The target is a bacterial STAS domain-containing protein. Its site is largely helical: one stretch presents Q35, F38 and E39, followed by the basic R42 and R43, while another runs from K63 to A69, with L88 and G90 nearby.

Target sequence: MLRITPLSQTEEETVIRIEGQVTGADVVLVDQEIQARFEQTRRLILDLQGLKHIDREGLHMLKRWSANALVLRGSSPFVRTLLDNHGLSGGLEQVEG

The binder is an antibody Fv, starting as: VH: EVQLVQSGAEVKKPGASVKVSCKASGYTDKYYAIYWVRQAPGQGLEWIGEIGIYYGAKNFNEKFKSRATLTVDTSTSTAYLELSSLRSEDTAVYYCARIFRENYWGQGTLVTVSS VL: DIQMTQSPSSLSASVGDRVTITCKASQNVYKQLAWFQQKPGKAPKGLIRSASTLYSGVPSRFSGSGSGTDFTLTISSLQPEDFATYYCQQGYSIPRTFGQGTKVEIK

A model of the two together, with the target as the first chain:
Amino acid sequence: MLRITPLSQTEEETVIRIEGQVTGADVVLVDQEIQARFEQTRRLILDLQGLKHIDREGLHMLKRWSANALVLRGSSPFVRTLLDNHGLSGGLEQVEG
Amino acid sequence: EVQLVQSGAEVKKPGASVKVSCKASGYTDKYYAIYWVRQAPGQGLEWIGEIGIYYGAKNFNEKFKSRATLTVDTSTSTAYLELSSLRSEDTAVYYCARIFRENYWGQGTLVTVSS
Amino acid sequence: DIQMTQSPSSLSASVGDRVTITCKASQNVYKQLAWFQQKPGKAPKGLIRSASTLYSGVPSRFSGSGSGTDFTLTISSLQPEDFATYYCQQGYSIPRTFGQGTKVEIK
Repeated sequence: MLRITPLSQTEEETVIRIEGQVTGADVVLVDQEIQARFEQTRRLILDLQGLKHIDREGLHMLKRWSANALVLRGSSPFVRTLLDNHGLSGGLEQVEG
Repeated sequence: EVQLVQSGAEVKKPGASVKVSCKASGYTDKYYAIYWVRQAPGQGLEWIGEIGIYYGAKNFNEKFKSRATLTVDTSTSTAYLELSSLRSEDTAVYYCARIFRENYWGQGTLVTVSS
Repeated sequence: DIQMTQSPSSLSASVGDRVTITCKASQNVYKQLAWFQQKPGKAPKGLIRSASTLYSGVPSRFSGSGSGTDFTLTISSLQPEDFATYYCQQGYSIPRTFGQGTKVEIK
């Protein structure tokens, strides 16, 4: 089950939390959320501490946004391994403070 | 505002390489990509690839992936496209751009490949 | 690769005309569609992003609509400076692809 929770929003930076699973049809929902947020902010941070799984389509989707100001933070060791294997290691940052 | 200034026109022989630079001046946000697009004479636009400035992440058109190198020097705010093993069909104007939320384009760099 | 097909390839119109250009994607690109204007000898200029959002400084006579596979650029009252070539581009899939262009010429 996918849950998307906005944590903060400014014109410069928006943080949203992604929880549960990003698989199947939910990949499109996350893609659309990312697109909509980039209409309102320069940098988008995805807090992934509650993300349990992401499938190959979800990883490809994040890769398509990786050349934008998309920042991935807080992933579990399991999800981090999936991200690393798909060339997303440079976008992994821990949430500060 | 941001200006993107590209290096000057190049004339190359088949098999050579070219390296086009794209320098950003003014405010520079490190969280956006530089897109590379080309346009052959009398033709439409063709996306080559992109490089994210913050992550160094790259996405390529598969057509160019084996011959194209995208790099960024953040200390000089300069992006580079290097295209190797040039052919006559690579003759085109090459553009760099920052476009998603921004609308900044370089002036274009004509690369002519002829024997 | 997602093919983007524009219609028409060219058109002739008079100042003041309503001009409509369509762009059809071979696959669903949702709303990740942009429109560009290019005048001879110049770099392209973004007009619309995300199917319908105008870039800053673009006159309000330009509008975009559509989602999925069918998109439209409309110029509500053509001005002398609007004679140019227009391109759509999808940003949903790699490689990002452009339509073949639509040349808008003075009648």

Numbering is sequential along each chain. Binder residues are marked heavy or light, and unmarked residues are the target's. All structures and binding outcomes are computed predictions, not measurements.

With heavy Y31R/Y55E, predicted binding falls sharply. Heavy Y31 originally rests against R43 and A69, and heavy Y55 covers V71, G90 and G91. The mutant cannot be placed reliably. Arginine beside R43 and glutamate on an uncharged patch are both plausible liabilities.

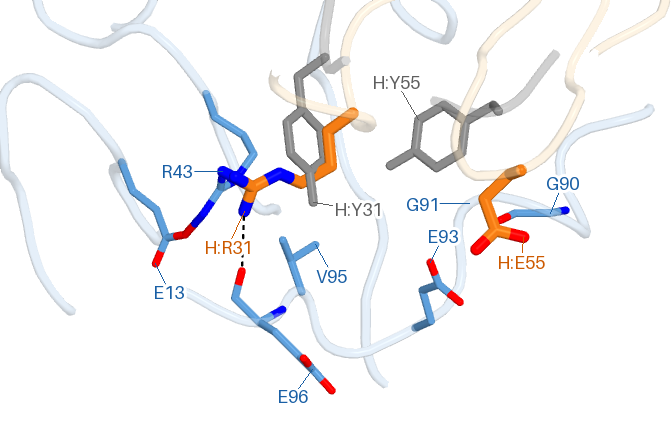
Heavy Y31R/Y55E near R43, G90 and G91, with old side chains gray, new ones orange and target residues blue. Here and below, any dashes link polar atoms that lie close in one sampled model; the discussion ignores those that don't recur across predictions.

The modelled effect of heavy G52R/light S93A is a large reduction in binding. The original residues only graze A67 and R64, respectively, and the mutant has no dependable pose. Arginine may not fit where glycine sits, though it is not tested alone.

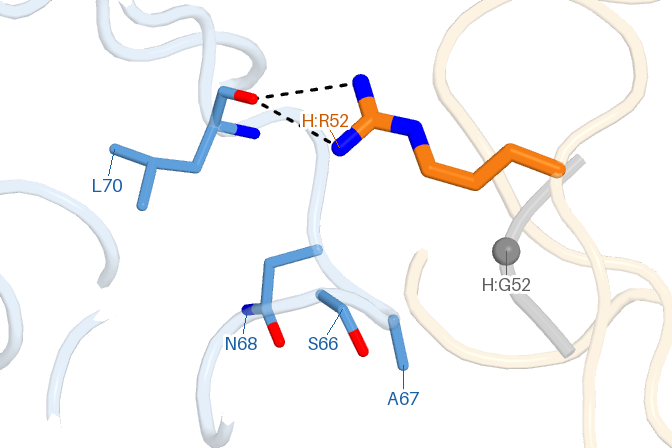
Heavy G52R beside S66, A67 and N68.

Carrying heavy D29N/light R49Y, the Fv is expected to bind much like the starting design. Heavy N29 removes a negative charge near E12, while light Y49 gives up a salt bridge to E39. The two effects may cancel, and neither replacement is kept.

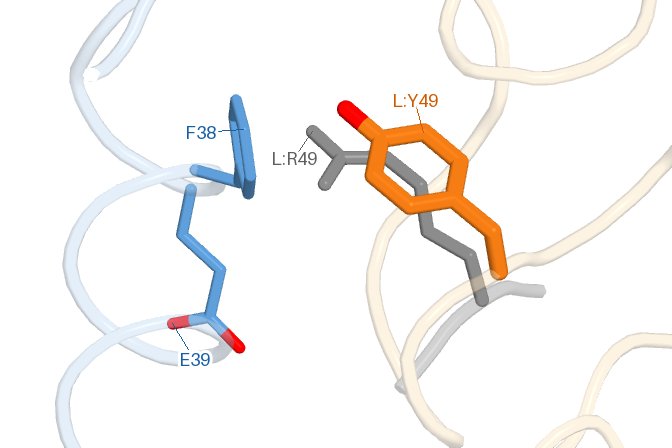
Light R49Y beside F38 and E39.

The predicted affinity of heavy Y32N/F100Y roughly equals that of the start. Heavy position 32 remains a marginal contact. Heavy Y100 still lies against F38 but trades W65 for N68, suggesting that another aromatic ring can serve here. The starting design stays.

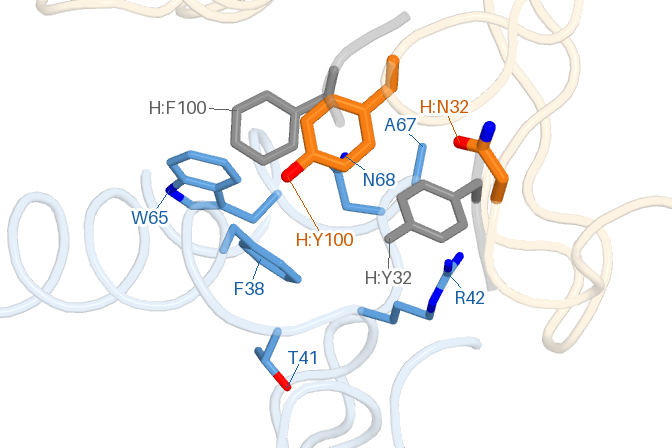
Heavy Y32N/F100Y among F38, R42, W65 and N68.

For heavy Y55N/A57I, the computed verdict is stronger binding. Heavy N55 gives up the tyrosine's contacts with V71 and G91, keeps G90 and hydrogen-bonds to the S66 backbone. Heavy I57 reaches K63 and L88, where alanine meets only S66. Both the polar bond and the wider nonpolar packing could contribute. This pair becomes the best design so far.

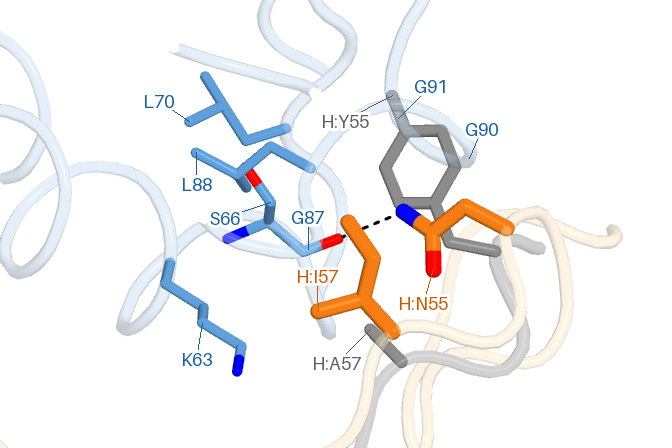
Heavy Y55N/A57I with K63, S66, L88 and G90.

After heavy A33W/G52M, predicted binding drops steeply. Heavy A33 fits against A67 and N68, with heavy G52 just brushing A67. No reliable complex emerges with the larger residues, probably because the target approaches too closely to admit their combined bulk.

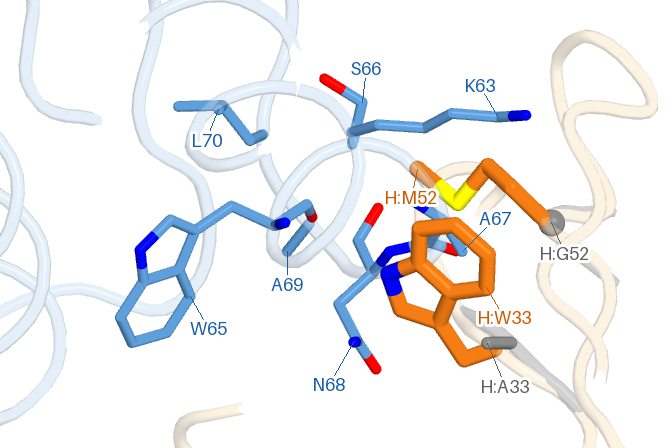
Heavy A33W/G52M laid onto the earlier design's pose, near S66, A67 and N68.

Judged against the best design so far, heavy R101E greatly reduces modelled binding. The arginine hydrogen-bonds to the backbones of F38 and T41 and lies along F38 and R42. Glutamate scarcely reaches R42, and the pose shifts. Although an acid might seem suited to R42, it cannot donate hydrogen bonds to backbone carbonyls, which likely matters more.

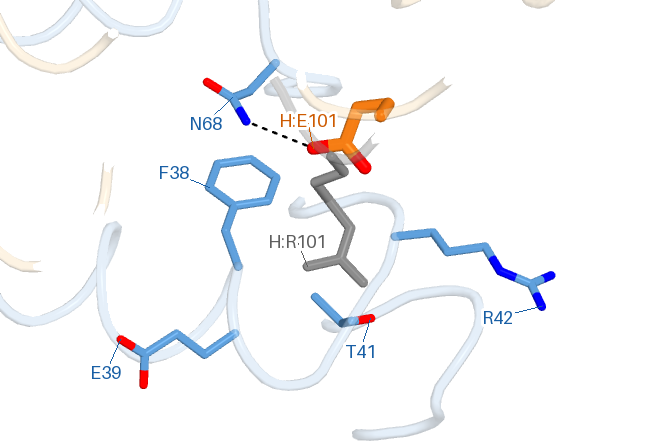
Heavy R101E beside F38, T41 and R42.

Carrying heavy R101E/light I94R, the Fv is predicted to bind far worse. Heavy R101 and its backbone bonds are again removed, and a positive charge arrives where light I94 skims R64. No trustworthy pose results. The heavy replacement is damaging alone, so little can be concluded about the light one.

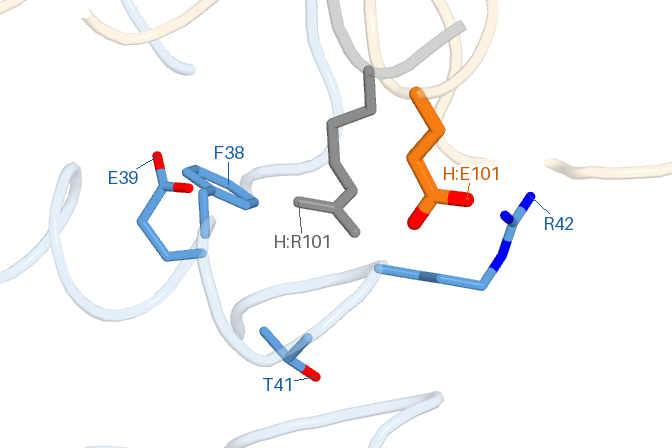
Heavy R101E laid onto the earlier design's pose, near F38, E39, T41 and R42.

The computed affinity of heavy Y54V/light S50R trails the best design so far by a wide margin. Heavy V54 loses faint contacts with V71 and E93. Light R50 leans on Q35 and E39, losing serine's hydrogen bond to E39 without forming a salt bridge. A nearby opposite charge seems insufficient without suitable geometry, though either replacement could be responsible.

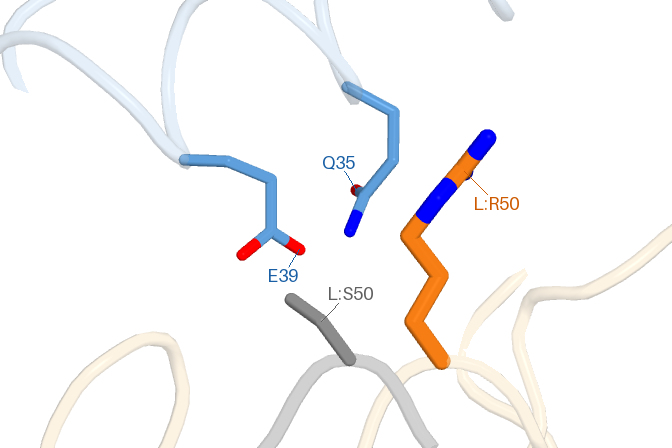
Light S50R facing Q35 and E39.

Heavy F100M is destabilizing for binding in the model. Phenylalanine spans F38, W65 and N68, whereas methionine retains only N68. A flexible hydrophobic chain appears to be a poor substitute for a ring on this aromatic patch, even with a new salt bridge from heavy D29 to R43.

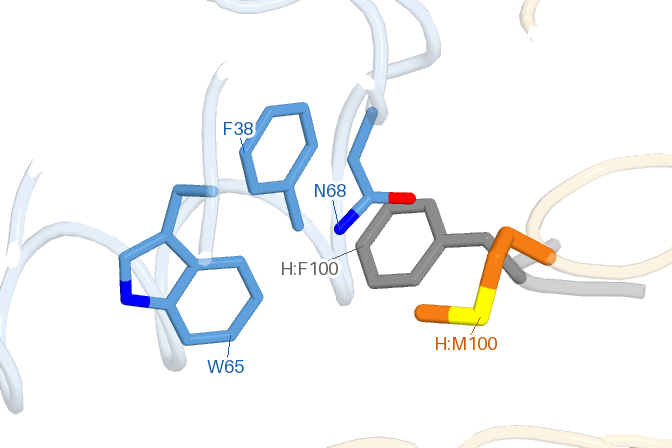
Heavy F100M with F38, W65 and N68.

With light G91S, predicted binding improves. Glycine makes no lasting target contact, and serine only brushes R64. Elsewhere, heavy A33 gains a backbone hydrogen bond to N68 and heavy I57 gains contact with A67, although heavy R101 loses its packing against F38. The benefit may be indirect, perhaps through a less flexible light CDR3. The replacement is carried forward.

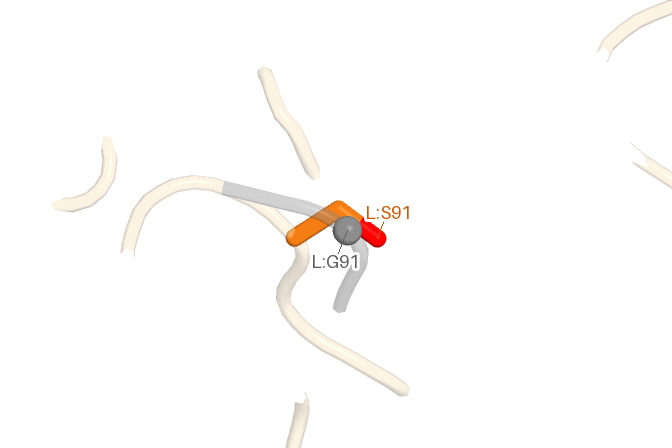
Light G91S, with no target residue close enough to be drawn.

The expected effect of heavy Y32A/light R49Y is a large loss of binding. Of the heavy tyrosine's slight contacts with R42, A67 and N68, alanine keeps only A67. Light Y49 forfeits the E39 salt bridge, the pose shifts, and heavy N55 loses its bond to S66. Light R49Y is tolerated in an earlier pairing, so the cause may be the alanine, the combination or the changed background.

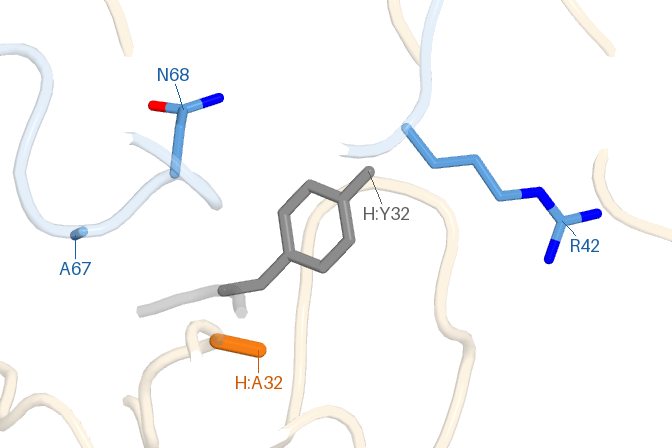
Heavy Y32A near R42, A67 and N68.

Carrying light T53N/I94Y, the mutant is modelled to bind worse than the best design so far. Light N53 preserves the hydrogen bond to E39 and adds packing there, while light Y94 meets R64 as isoleucine does. These local contacts do not explain the decline, but several heavy-chain contacts with A67 and N68 disappear.

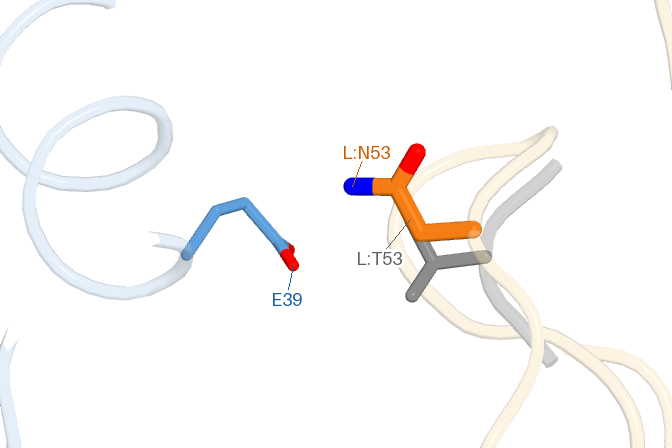
Light T53N beside E39.

The predicted affinity of heavy F100P falls below that of the best design so far. Proline holds none of phenylalanine's contacts with F38, W65 and N68, and may also reshape heavy CDR3. Together with the methionine and tyrosine mutants, this points to a preference for an aromatic side chain.

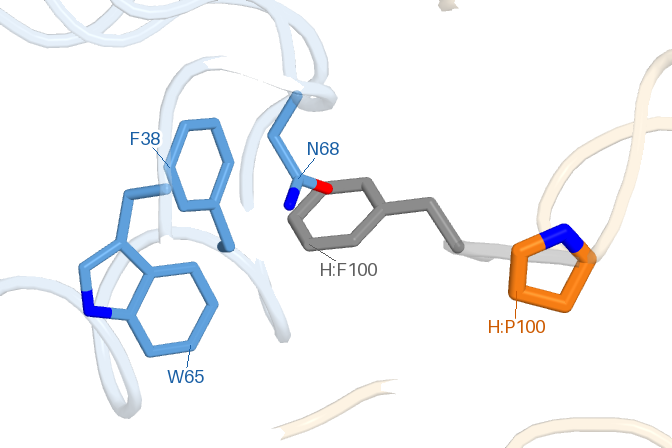
Heavy F100P with F38, W65 and N68.

For heavy N55S/I57K, the computed verdict is much weaker binding. Heavy N55 bonds to the S66 backbone, and heavy I57 nestles among K63, S66, A67 and L88. The mutant's placement is uncertain. Serine may be too short to keep the bond, and lysine brings positive charge beside K63 and the nonpolar L88.

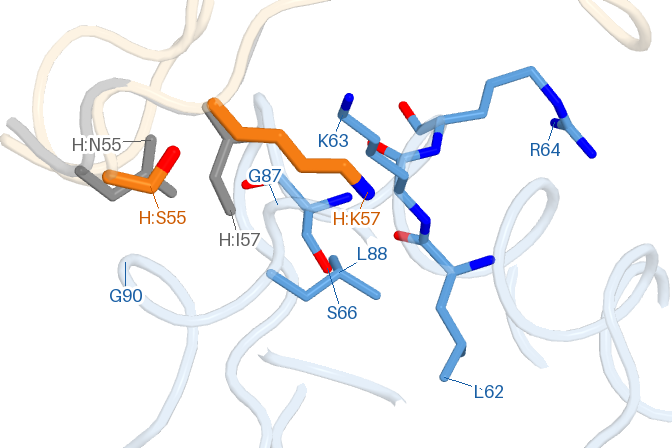
Heavy N55S/I57K laid onto the earlier design's pose, near K63, S66 and L88.

After heavy Y54H/K58E, predicted binding improves. Heavy H54 lightly touches S66, N68 and V71, where tyrosine has no persistent contact. Heavy E58 loses a backbone hydrogen bond to K63 and only grazes it, while heavy Y32 gains packing against A69. Reversing the charge near K63 may help, but no salt bridge appears and neither replacement is isolated. Both are kept.

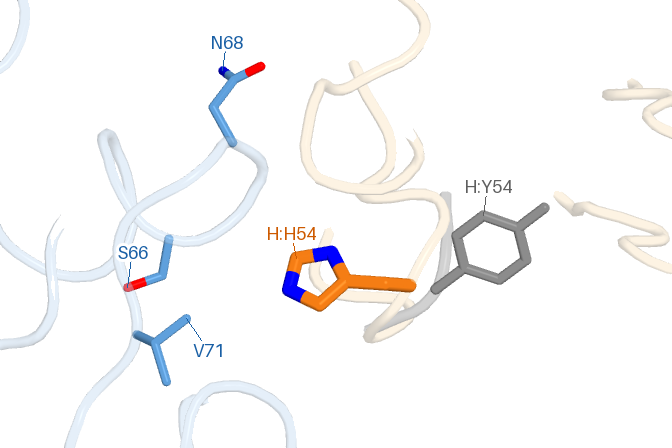
Heavy Y54H near S66, N68 and V71.

The modelled effect of heavy Y32W is a reduction in binding. Tryptophan retains tyrosine's hydrogen bond to the R42 backbone and its contact with A69, and adds packing against R42. The contacts do not account for the loss, and tyrosine stays.

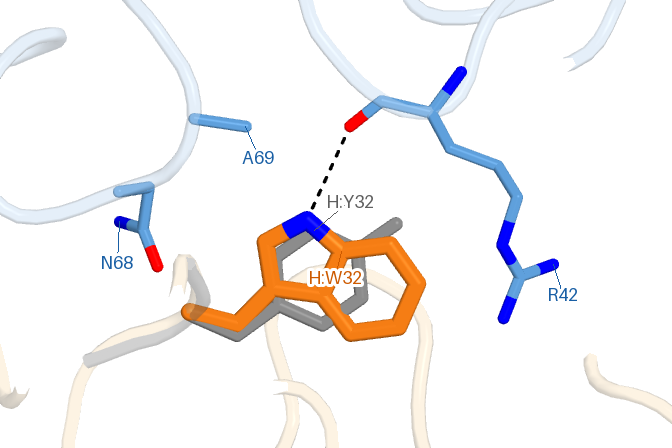
Heavy Y32W beside R42, N68 and A69.

The best design overall combines heavy Y54H/Y55N/A57I/K58E with light G91S. Its interface is modelled with confidence, and it is predicted to bind far better than the start.

Final sequence: VH: EVQLVQSGAEVKKPGASVKVSCKASGYTDKYYAIYWVRQAPGQGLEWIGEIGIHNGIENFNEKFKSRATLTVDTSTSTAYLELSSLRSEDTAVYYCARIFRENYWGQGTLVTVSS VL: DIQMTQSPSSLSASVGDRVTITCKASQNVYKQLAWFQQKPGKAPKGLIRSASTLYSGVPSRFSGSGSGTDFTLTISSLQPEDFATYYCQQSYSIPRTFGQGTKVEIK

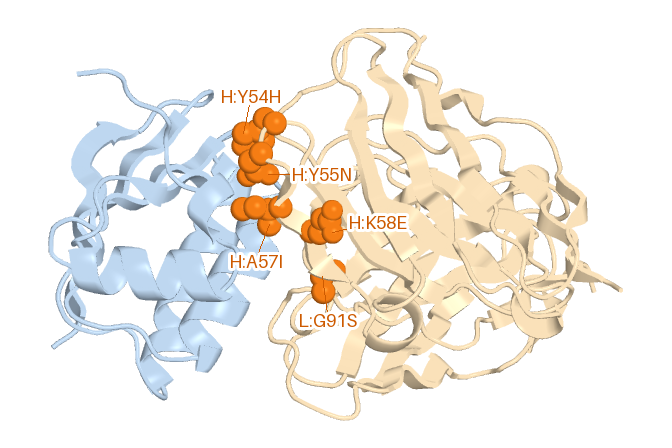
The final complex, with the target pale blue, the binder pale orange and side chains that differ from the start as orange spheres.

The predictions favor an aromatic ring at heavy 100 against F38 and W65, and arginine at heavy 101 to bond with the F38 backbone. Single replacements support both, as well as serine at light 91 and tyrosine over tryptophan at heavy 32. In heavy CDR2 the evidence comes in pairs: polar heavy N55 with branched, hydrophobic heavy I57 across S66, L88 and G90, and heavy H54 with heavy E58 at the margin.

The favored model also sets heavy Y31 against R43 and A69, surrounds E39 with hydrogen-bond donors from light R49, S50 and T53, and holds R64 with light Q32, Y92, I94 and R96, though these positions are not tested individually. The predictions argue against an acid at heavy 101 and against losing the ring at heavy 100. Less certainly, because the evidence comes from paired replacements, they discourage bulk at heavy 33, heavy 52 and light 50, and charged side chains at heavy 31, 55 and 57.